# Tuning a minibinder against NapF

The target is the bacterial ferredoxin-type protein NapF.

Target sequence: MSNINQSRRRLFSRKKSSAIRPPWSNTDIEFTDICTRCDKCIQVCETQIIIRGDGGFPEISFADDECTFCKKCAQVCPEPIFIDTEQAPWELKAVVQESCLAYEGVWCQSCKDACDERAISFKLAIGQAPKPEINTDLCTGCGACAAPCPTNAIKLQSPNQ

Starting binder: PSKERKREIMKRAADAVVELIKKYRREGNYEKVRKLQEKKVRVYPKYFDPEEGRKIKYRLFNQ

Here is the predicted structure of the unmutated complex.
């Protein structure tokens, strides 16, 4: 266990919701302490993926659409929640769950087709069912692959610690 | 992807969903059918104009 790094990161993650906050949210602050729930970020979101979550606080849902990284949510927020939008928007990566159609025998490449970064490939393995493989170096966490997935097998999440 | 590209992707995804629904019905797993229909009938039609969206909704629900 990493005691020094874990002390700083555990304080922020020990109390943190599993909710995904809008891109460019400062992860060094407690979002719910600063956000006033004014709904401005929800209203400006081009793809309407920012929804009212627990406690009325904004969170991201990729169920219906993707993040376009348009920066409007960060620009409209009157509170000191967002970091410089020239920095990386978040650490989210797509993760393929066991419900993927590769295990069901139904032919599908929806996630690969939706990925503009070409981060998704299908890998055949001897003695194993082939499945999509995500290159996390190329994945932006935009969520474009999630809605097309017939079994909802794609989740967007930060690397676990 | 572009709006037109998204439509093509979602059309093919709907085909895959229909096949999956048929599979679940053959297996008698009607709870999975209901859950899949509820979610996809809400989401997939939004990518199309109203007429085509209604056709997609009909396809997904009437399996």
């Amino acid at each position: 266990m990493s005691n020094i790094n874990q002390s700083r990161r555990r304080l922020f993650s020990r109390k943190k919701s599993s909710a995904i906050r809008p891109p460019w949210s400062n992860t060094d602050i407690e979002f719910t302490d600063i956000c006033t729930r004014c709904d401005k970020c929800i209203q400006v979101c081009e793809t309407q993926i920012i929804i009212r979550g627990d406690g009325g606080f904004p969170e991201i849902s990729f169920a219906d659409d993707e993040c376009t990284f348009c920066k409007k949510c960060a620009q409209v927020c009157p509170e000191p929640i967002f970091i410089d939008t020239e920095q990386a928007p978040w650490e989210l990566k797509a993760v393929v769950q066991e419900s993927c159609l590769a295990y069901e025998g139904v032919w599908c490449q929806s996630c690969k087709d939706a990925c503009d970064e070409r981060a998704i490939s299908f890998k055949l393995a001897i003695g194993q069912a082939p499945k999509p493989e995500i290159n996390t170096d190329l994945c932006t966490g935009c969520g474009a692959c999630a809605a097309p997935c017939p079994t909802n097998a794609i989740k967007l999440q930060s690397p676990n610690q | 992807p572009s709006k037109e590209r998204k439509r093509e992707i979602m059309k093919r995804a709907a085909d895959a969903v229909v096949e999956l629904i048929k599979k679940y019905r053959r297996e008698g797993n009607y709870e999975k059918v209901r859950k899949l229909q509820e979610k996809k009938v809400r989401v997939y039609p939004k990518y199309f104009d109203p007429e085509e969206g209604r056709k997609i909704k009909y396809r997904l629900f009437n399996q």

All structures and effects on binding described here come from computational prediction, not from laboratory experiments.

## 1. M10F and A13F

With M10F and A13F applied, predicted binding is sharply reduced. Both binder residues sit in helix 1 and originally rest against target P148, whereas the variant cannot be placed reliably. Two aromatic rings may overcrowd that spot, though either could be responsible.

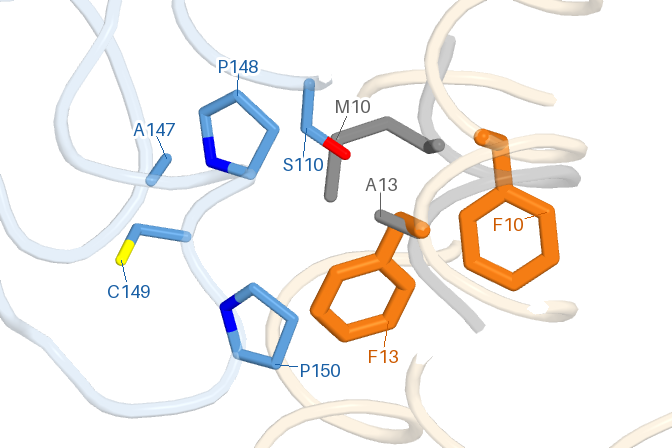
M10F and A13F near target S110 and A147 to P150, with old side chains gray, new ones orange and target residues blue. The close-ups each come from a single predicted structure, whose polar contacts are dashed; only those that persist from model to model count as bonds in the text.

## 2. I9M

If you make I9M in the starting binder, predicted binding goes down. The helix 1 isoleucine nestles against target D113, A114 and P148, but methionine yields no dependable bound arrangement. Its more flexible chain may hold this surface less firmly.

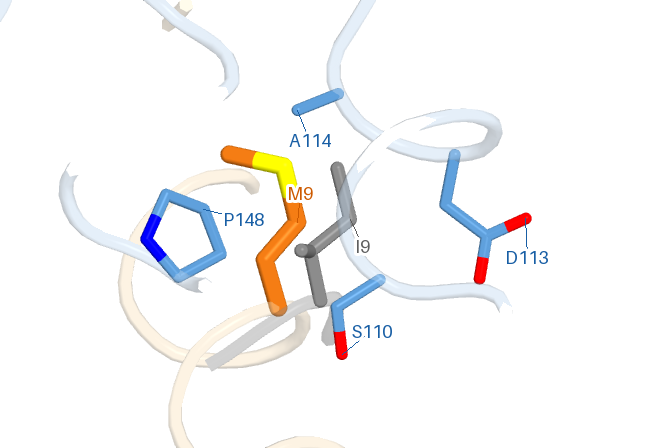
I9M beside target S110, D113, A114 and P148.

## 3. K40Q and Y47N

K40Q and Y47N, both in helix 2, seem inconsequential for modelled binding. Binder K40 hydrogen-bonds to target N152 and the C149 backbone, while Y47 bonds to the D64 backbone. Glutamine finds no lasting partner, and asparagine only grazes D64.

New helix 1 contacts with target C108, S110 and E104 may compensate. The starting binder remains the current lead.

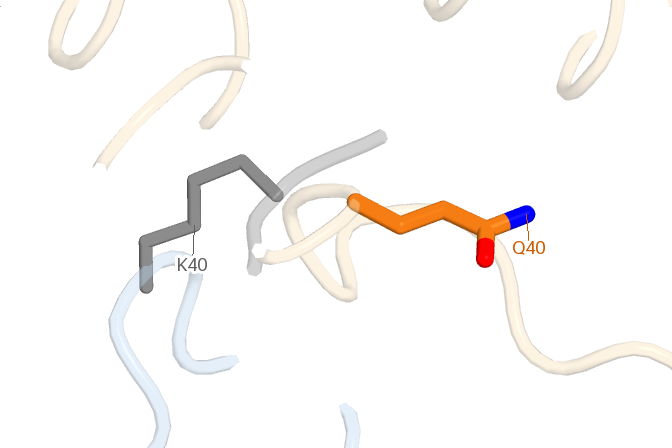
K40Q, with the old binder overlaid on the new pose and no target residue near enough to draw.

## 4. L20W and K46Y

In silico, the L20W and K46Y variant's affinity is on par with the current lead. The binder shifts, and position 20 in helix 1 trades target L101 for G105, V106 and W107. In helix 2, tyrosine gives up the lysine's salt bridge to target D64. Tryptophan's broad ring may offset that loss, but neither substitution is kept.

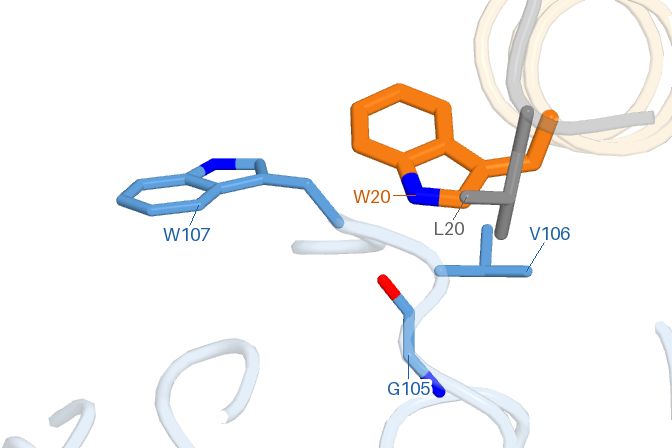
L20W near target G105, V106 and W107, with the old binder overlaid on the new pose.

## 5. K23Y and K40Y

With K23Y and K40Y applied, predicted binding is enhanced, and this design becomes the current lead. Binder position 23 loses its salt bridge to target E104, position 40 loses its hold on C149, P150 and N152, and neither tyrosine settles against the target.

Elsewhere, binder R5 gains a salt bridge to target D116. The benefit may be indirect, since the local contacts do not explain it.

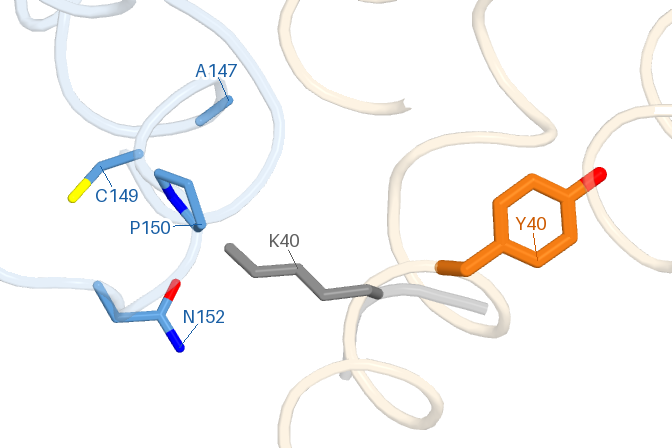
K40Y with target A147, C149, P150 and N152.

## 6. K39H and R42M

Make K39H and R42M in helix 2, and predicted binding drops steeply. Histidine preserves the lysine's hydrogen bonds to the target backbone at A147 and C149, but lets go of P150 and N152. Neutral methionine cannot reproduce the arginine's salt bridge to target D64. Removing positive charge may contribute, although the two effects cannot be separated.

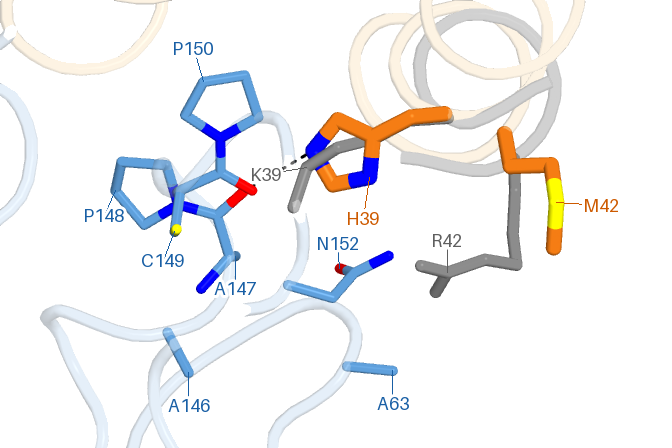
K39H and R42M near target A63, A146 to P150, and N152.

## 7. R5K

Placed in the current lead, R5K appears to make little difference to computed binding. Early in helix 1, the arginine pairs with target D116 and hydrogen-bonds to the D113 backbone. Lysine retains only the salt bridge, which seems sufficient in this setting. The current lead keeps arginine.

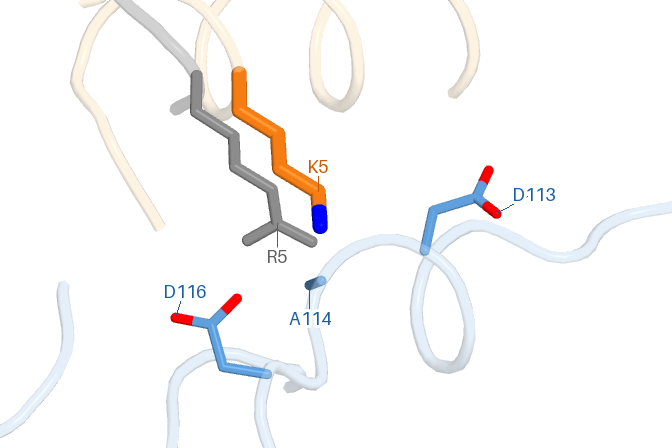
R5K beside target D113, A114 and D116.

## 8. I9M and A13L

The computed affinity of the I9M and A13L variant declines relative to the current lead. Methionine meets the same target residues as isoleucine, while leucine reaches beyond target P148 to S110 and P150.

However, binder V17 and V43 lose touch with target P150 and D64, respectively. Leucine might act as a wedge, but I9M was already unfavorable alone in the starting binder.

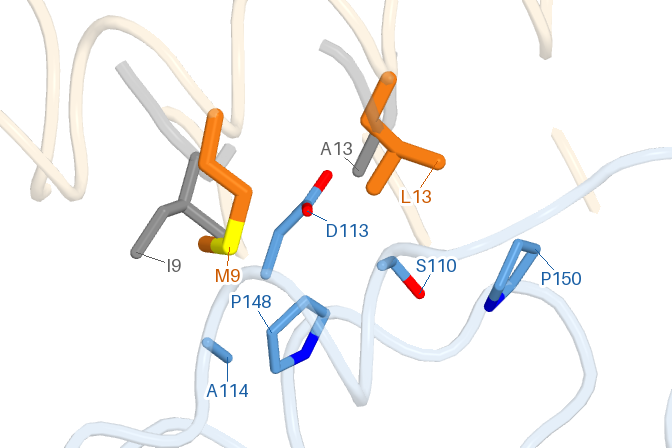
I9M and A13L among target S110, D113, A114, P148 and P150.

## 9. I9Y

With I9Y applied, binding is predicted to strengthen, and the substitution is carried forward. Tyrosine preserves isoleucine's packing against target D113, A114 and P148 and adds a hydrogen bond to E66. A rigid ring with a polar tip plausibly offers what methionine could not, outweighing the packing lost at binder P1, V17 and L20.

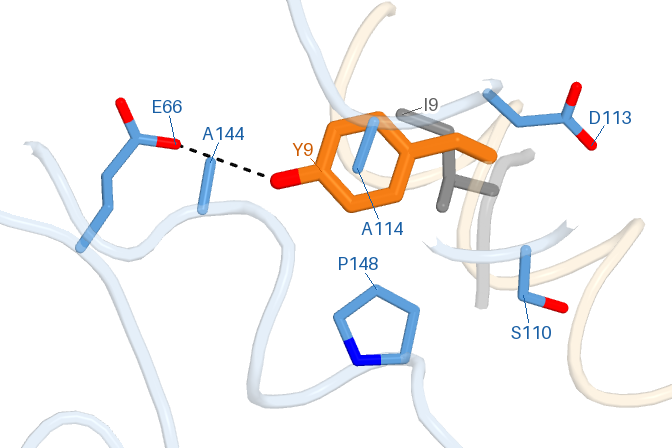
I9Y with target E66, D113, A114 and P148.

## 10. R42K and P45R

If you make R42K and P45R, predicted binding goes up, and both join the current lead. Position 42 gives up its salt bridge to target D64, and position 45 has no consistent target partner before or after.

The gains lie elsewhere: binder M10 and V43 now meet target A147, and Y44 leans on P148. Proline lacks the backbone NH that helices use for hydrogen bonding, so replacing it may let helix 2 seat better, though P45R is not tested alone.

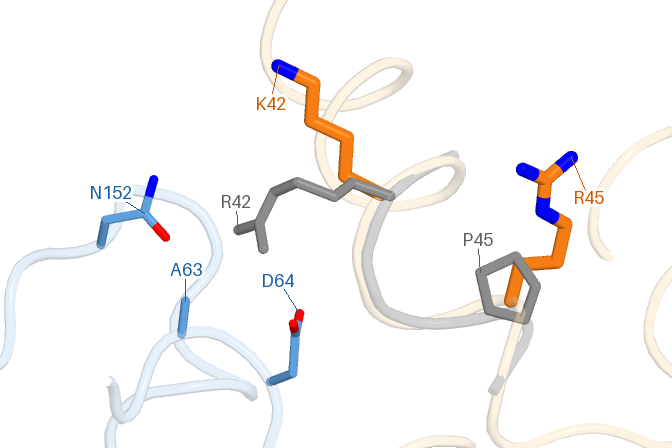
R42K and P45R with target A63, D64 and N152.

## 11. K6Y

In the current lead, K6Y seems highly unfavorable to modelled binding. This helix 1 lysine forms a salt bridge with target D65 and lies against E66. With tyrosine, no convincing complex emerges, suggesting that this acidic loop needs a positive partner.

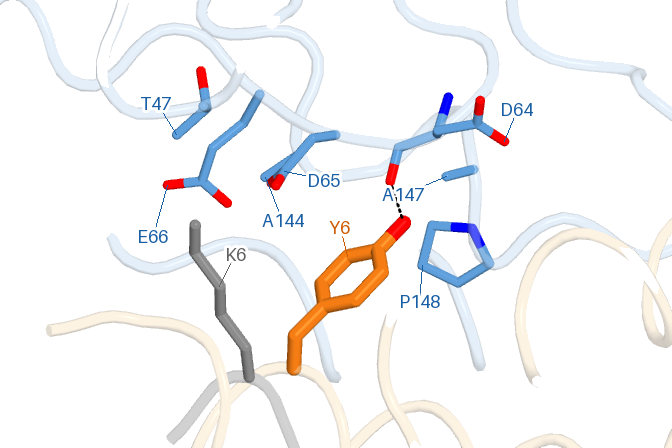
K6Y near target D64, D65, E66 and P148.

## 12. K39M and V43H

In silico, affinity with K39M and V43H falls far below the current lead's. Binder K39 donates hydrogen bonds to target N152 and the backbone of A147 and C149. Methionine has no donor in its side chain and simply rests on P150. Histidine loses valine's contact with target A147 and only brushes A63 and D64. Either change could loosen helix 2.

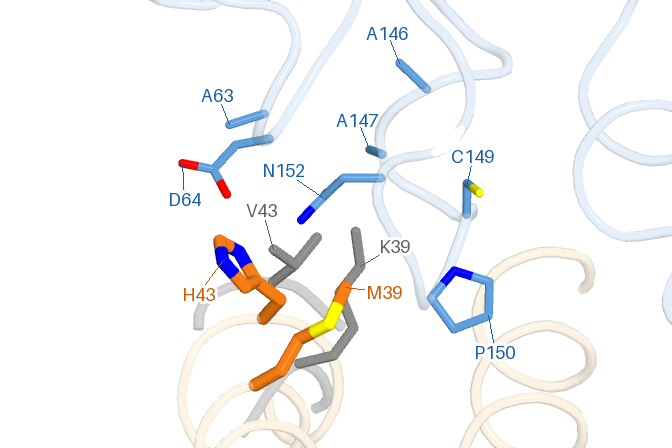
K39M and V43H near target A63, D64, A147, C149, P150 and N152.

## 13. R5V and K46A

With R5V and K46A applied, expected binding is greatly reduced. Binder R5 holds target D113 and D116, and K46 pairs with D64, but neither short, neutral replacement stays in contact. The binder shifts, and its Y9 slips off target P148, perhaps because each helix has lost a charged anchor.

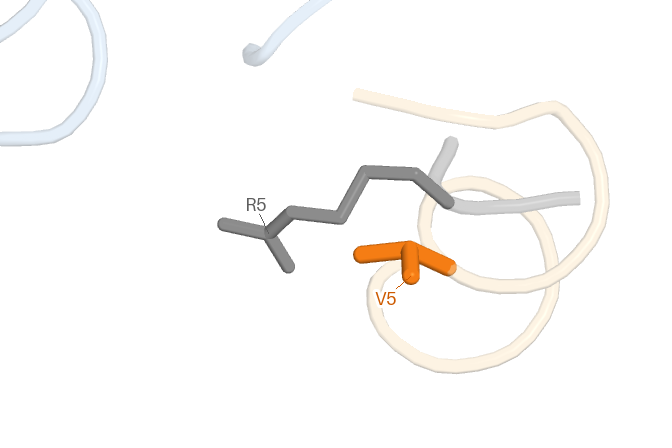
R5V, with the old binder superimposed on the new pose and no target residue within drawing range.

## 14. R12L

Make R12L in helix 1, and predicted binding stays put. The arginine's salt bridge to target D113 gives way to leucine packing against the same residue. That charge pair looks dispensable, but the substitution is not adopted.

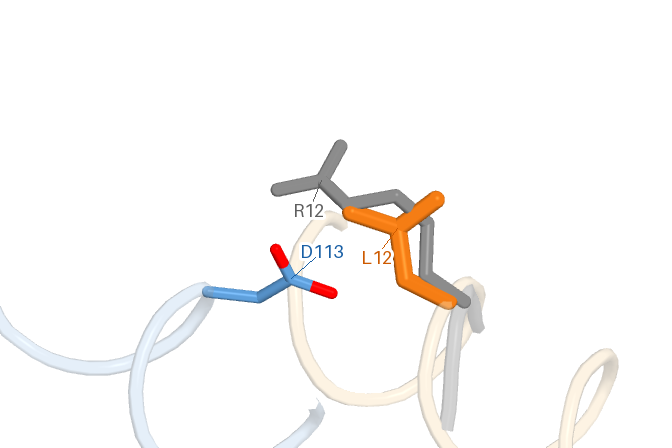
R12L beside target D113.

## 15. R5K in the current lead

Now placed alongside Y9, K42 and R45, R5K seems unfavorable to predicted binding. Arginine still engages target D116 and the D113 backbone, but this time lysine holds neither. In design 7 it kept the salt bridge, so the shorter side chain may be adequate only when the surrounding binder positions it well.

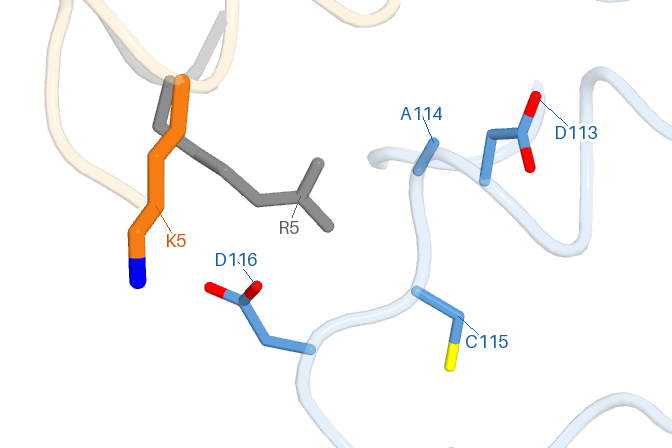
R5K with target D113 to D116.

## 16. K6H and M10L

The modelled affinity of the K6H and M10L variant declines severely. In the current lead, K6 engages target D65 and E66 while M10 covers A147 and P148; the variant's placement is too uncertain to read contacts from. Histidine is mostly uncharged at neutral pH, so the result echoes K6Y, though leucine may also contribute.

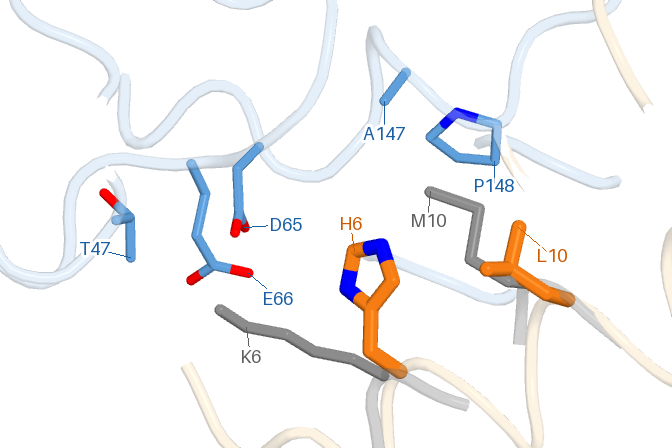
K6H and M10L near target D65, E66, A147 and P148, with the variant overlaid on the earlier design's pose.

## 17. K6S and K32G

With K6S and K32G applied, binding is predicted to weaken. The lysines' salt bridges to target D65 and E104 disappear, as does binder Y24's hydrogen bond to E104. Glycine may also destabilize helix 2. The penalty is milder than in the other K6 designs, possibly because serine removes charge without adding a bulky ring.

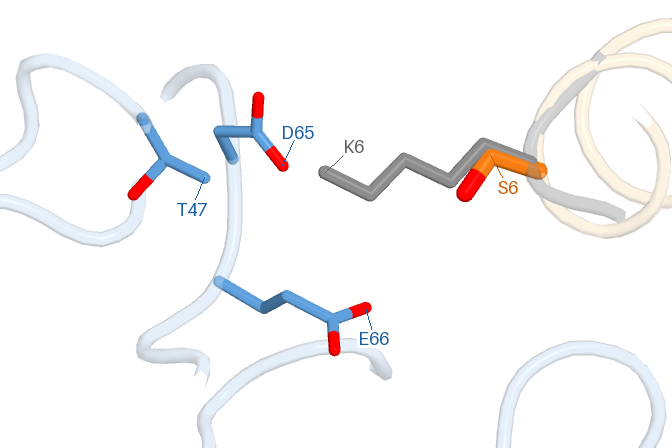
K6S near target T47, D65 and E66.

## 18. R5I and K39E

If you make R5I and K39E, predicted binding plunges, and no trustworthy complex forms. Isoleucine cannot replace arginine's polar bonds to target D113 and D116. Glutamate would present a negative charge to the A147 and C149 backbone carbonyls, which accept hydrogen bonds from the lysine. Both mismatches are plausible causes.

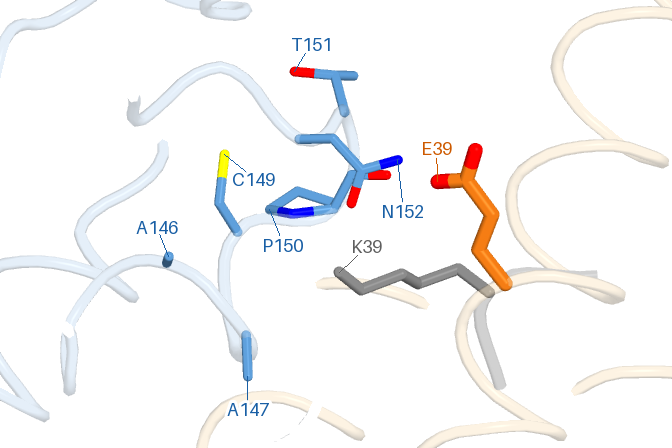
K39E near target A147, C149, P150 and N152, with the variant overlaid on the earlier design's pose.

## The final binder

Design 10 is the best overall, carrying I9Y, K23Y, K40Y, R42K and P45R. Its predicted binding is far better than the starting binder's, and its interface is modelled with confidence.

Final sequence: PSKERKREYMKRAADAVVELIKYYRREGNYEKVRKLQEKYVKVYRKYFDPEEGRKIKYRLFNQ

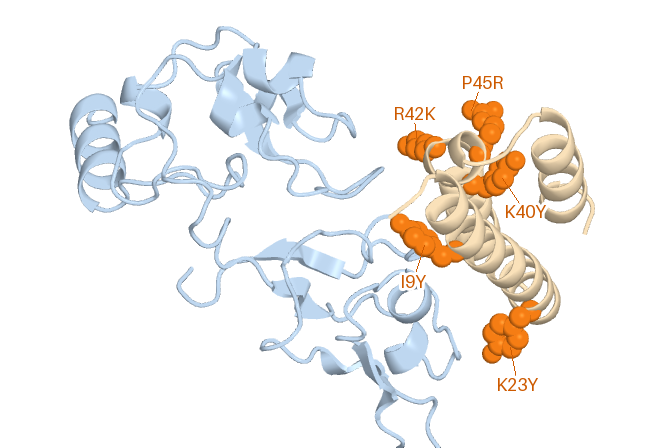
The final complex, with the target pale blue, the binder pale orange and side chains that differ from the start as orange spheres.

## What NapF wants from a binder

The predictions favor snug packing around target A147 to P150, supplied by binder Y9, M10, A13, L20, L36, V43 and Y44. Position 9 does best with tyrosine, which also reaches target E66. Designs that enlarge A13 fare worse, although each carries a second substitution.

Around that patch, the predictions favor well-placed positive side chains: lysine at 6 for target D65, arginine at 5 for D116, and lysine at 39 for N152 and the A147 and C149 backbone. The evidence is clearest for K6, depends on context for R5, and comes only from paired substitutions for K39. Binder position 12 tolerates leucine, while the polar contacts of K23, K40, R42, K46 and Y47 can be given up in some combinations.

The predictions argue against methionine at 9, crowding near target P148, and stripping the charge from 5, 6 or 39. More tentatively, they favor a helix 2 without proline at 45.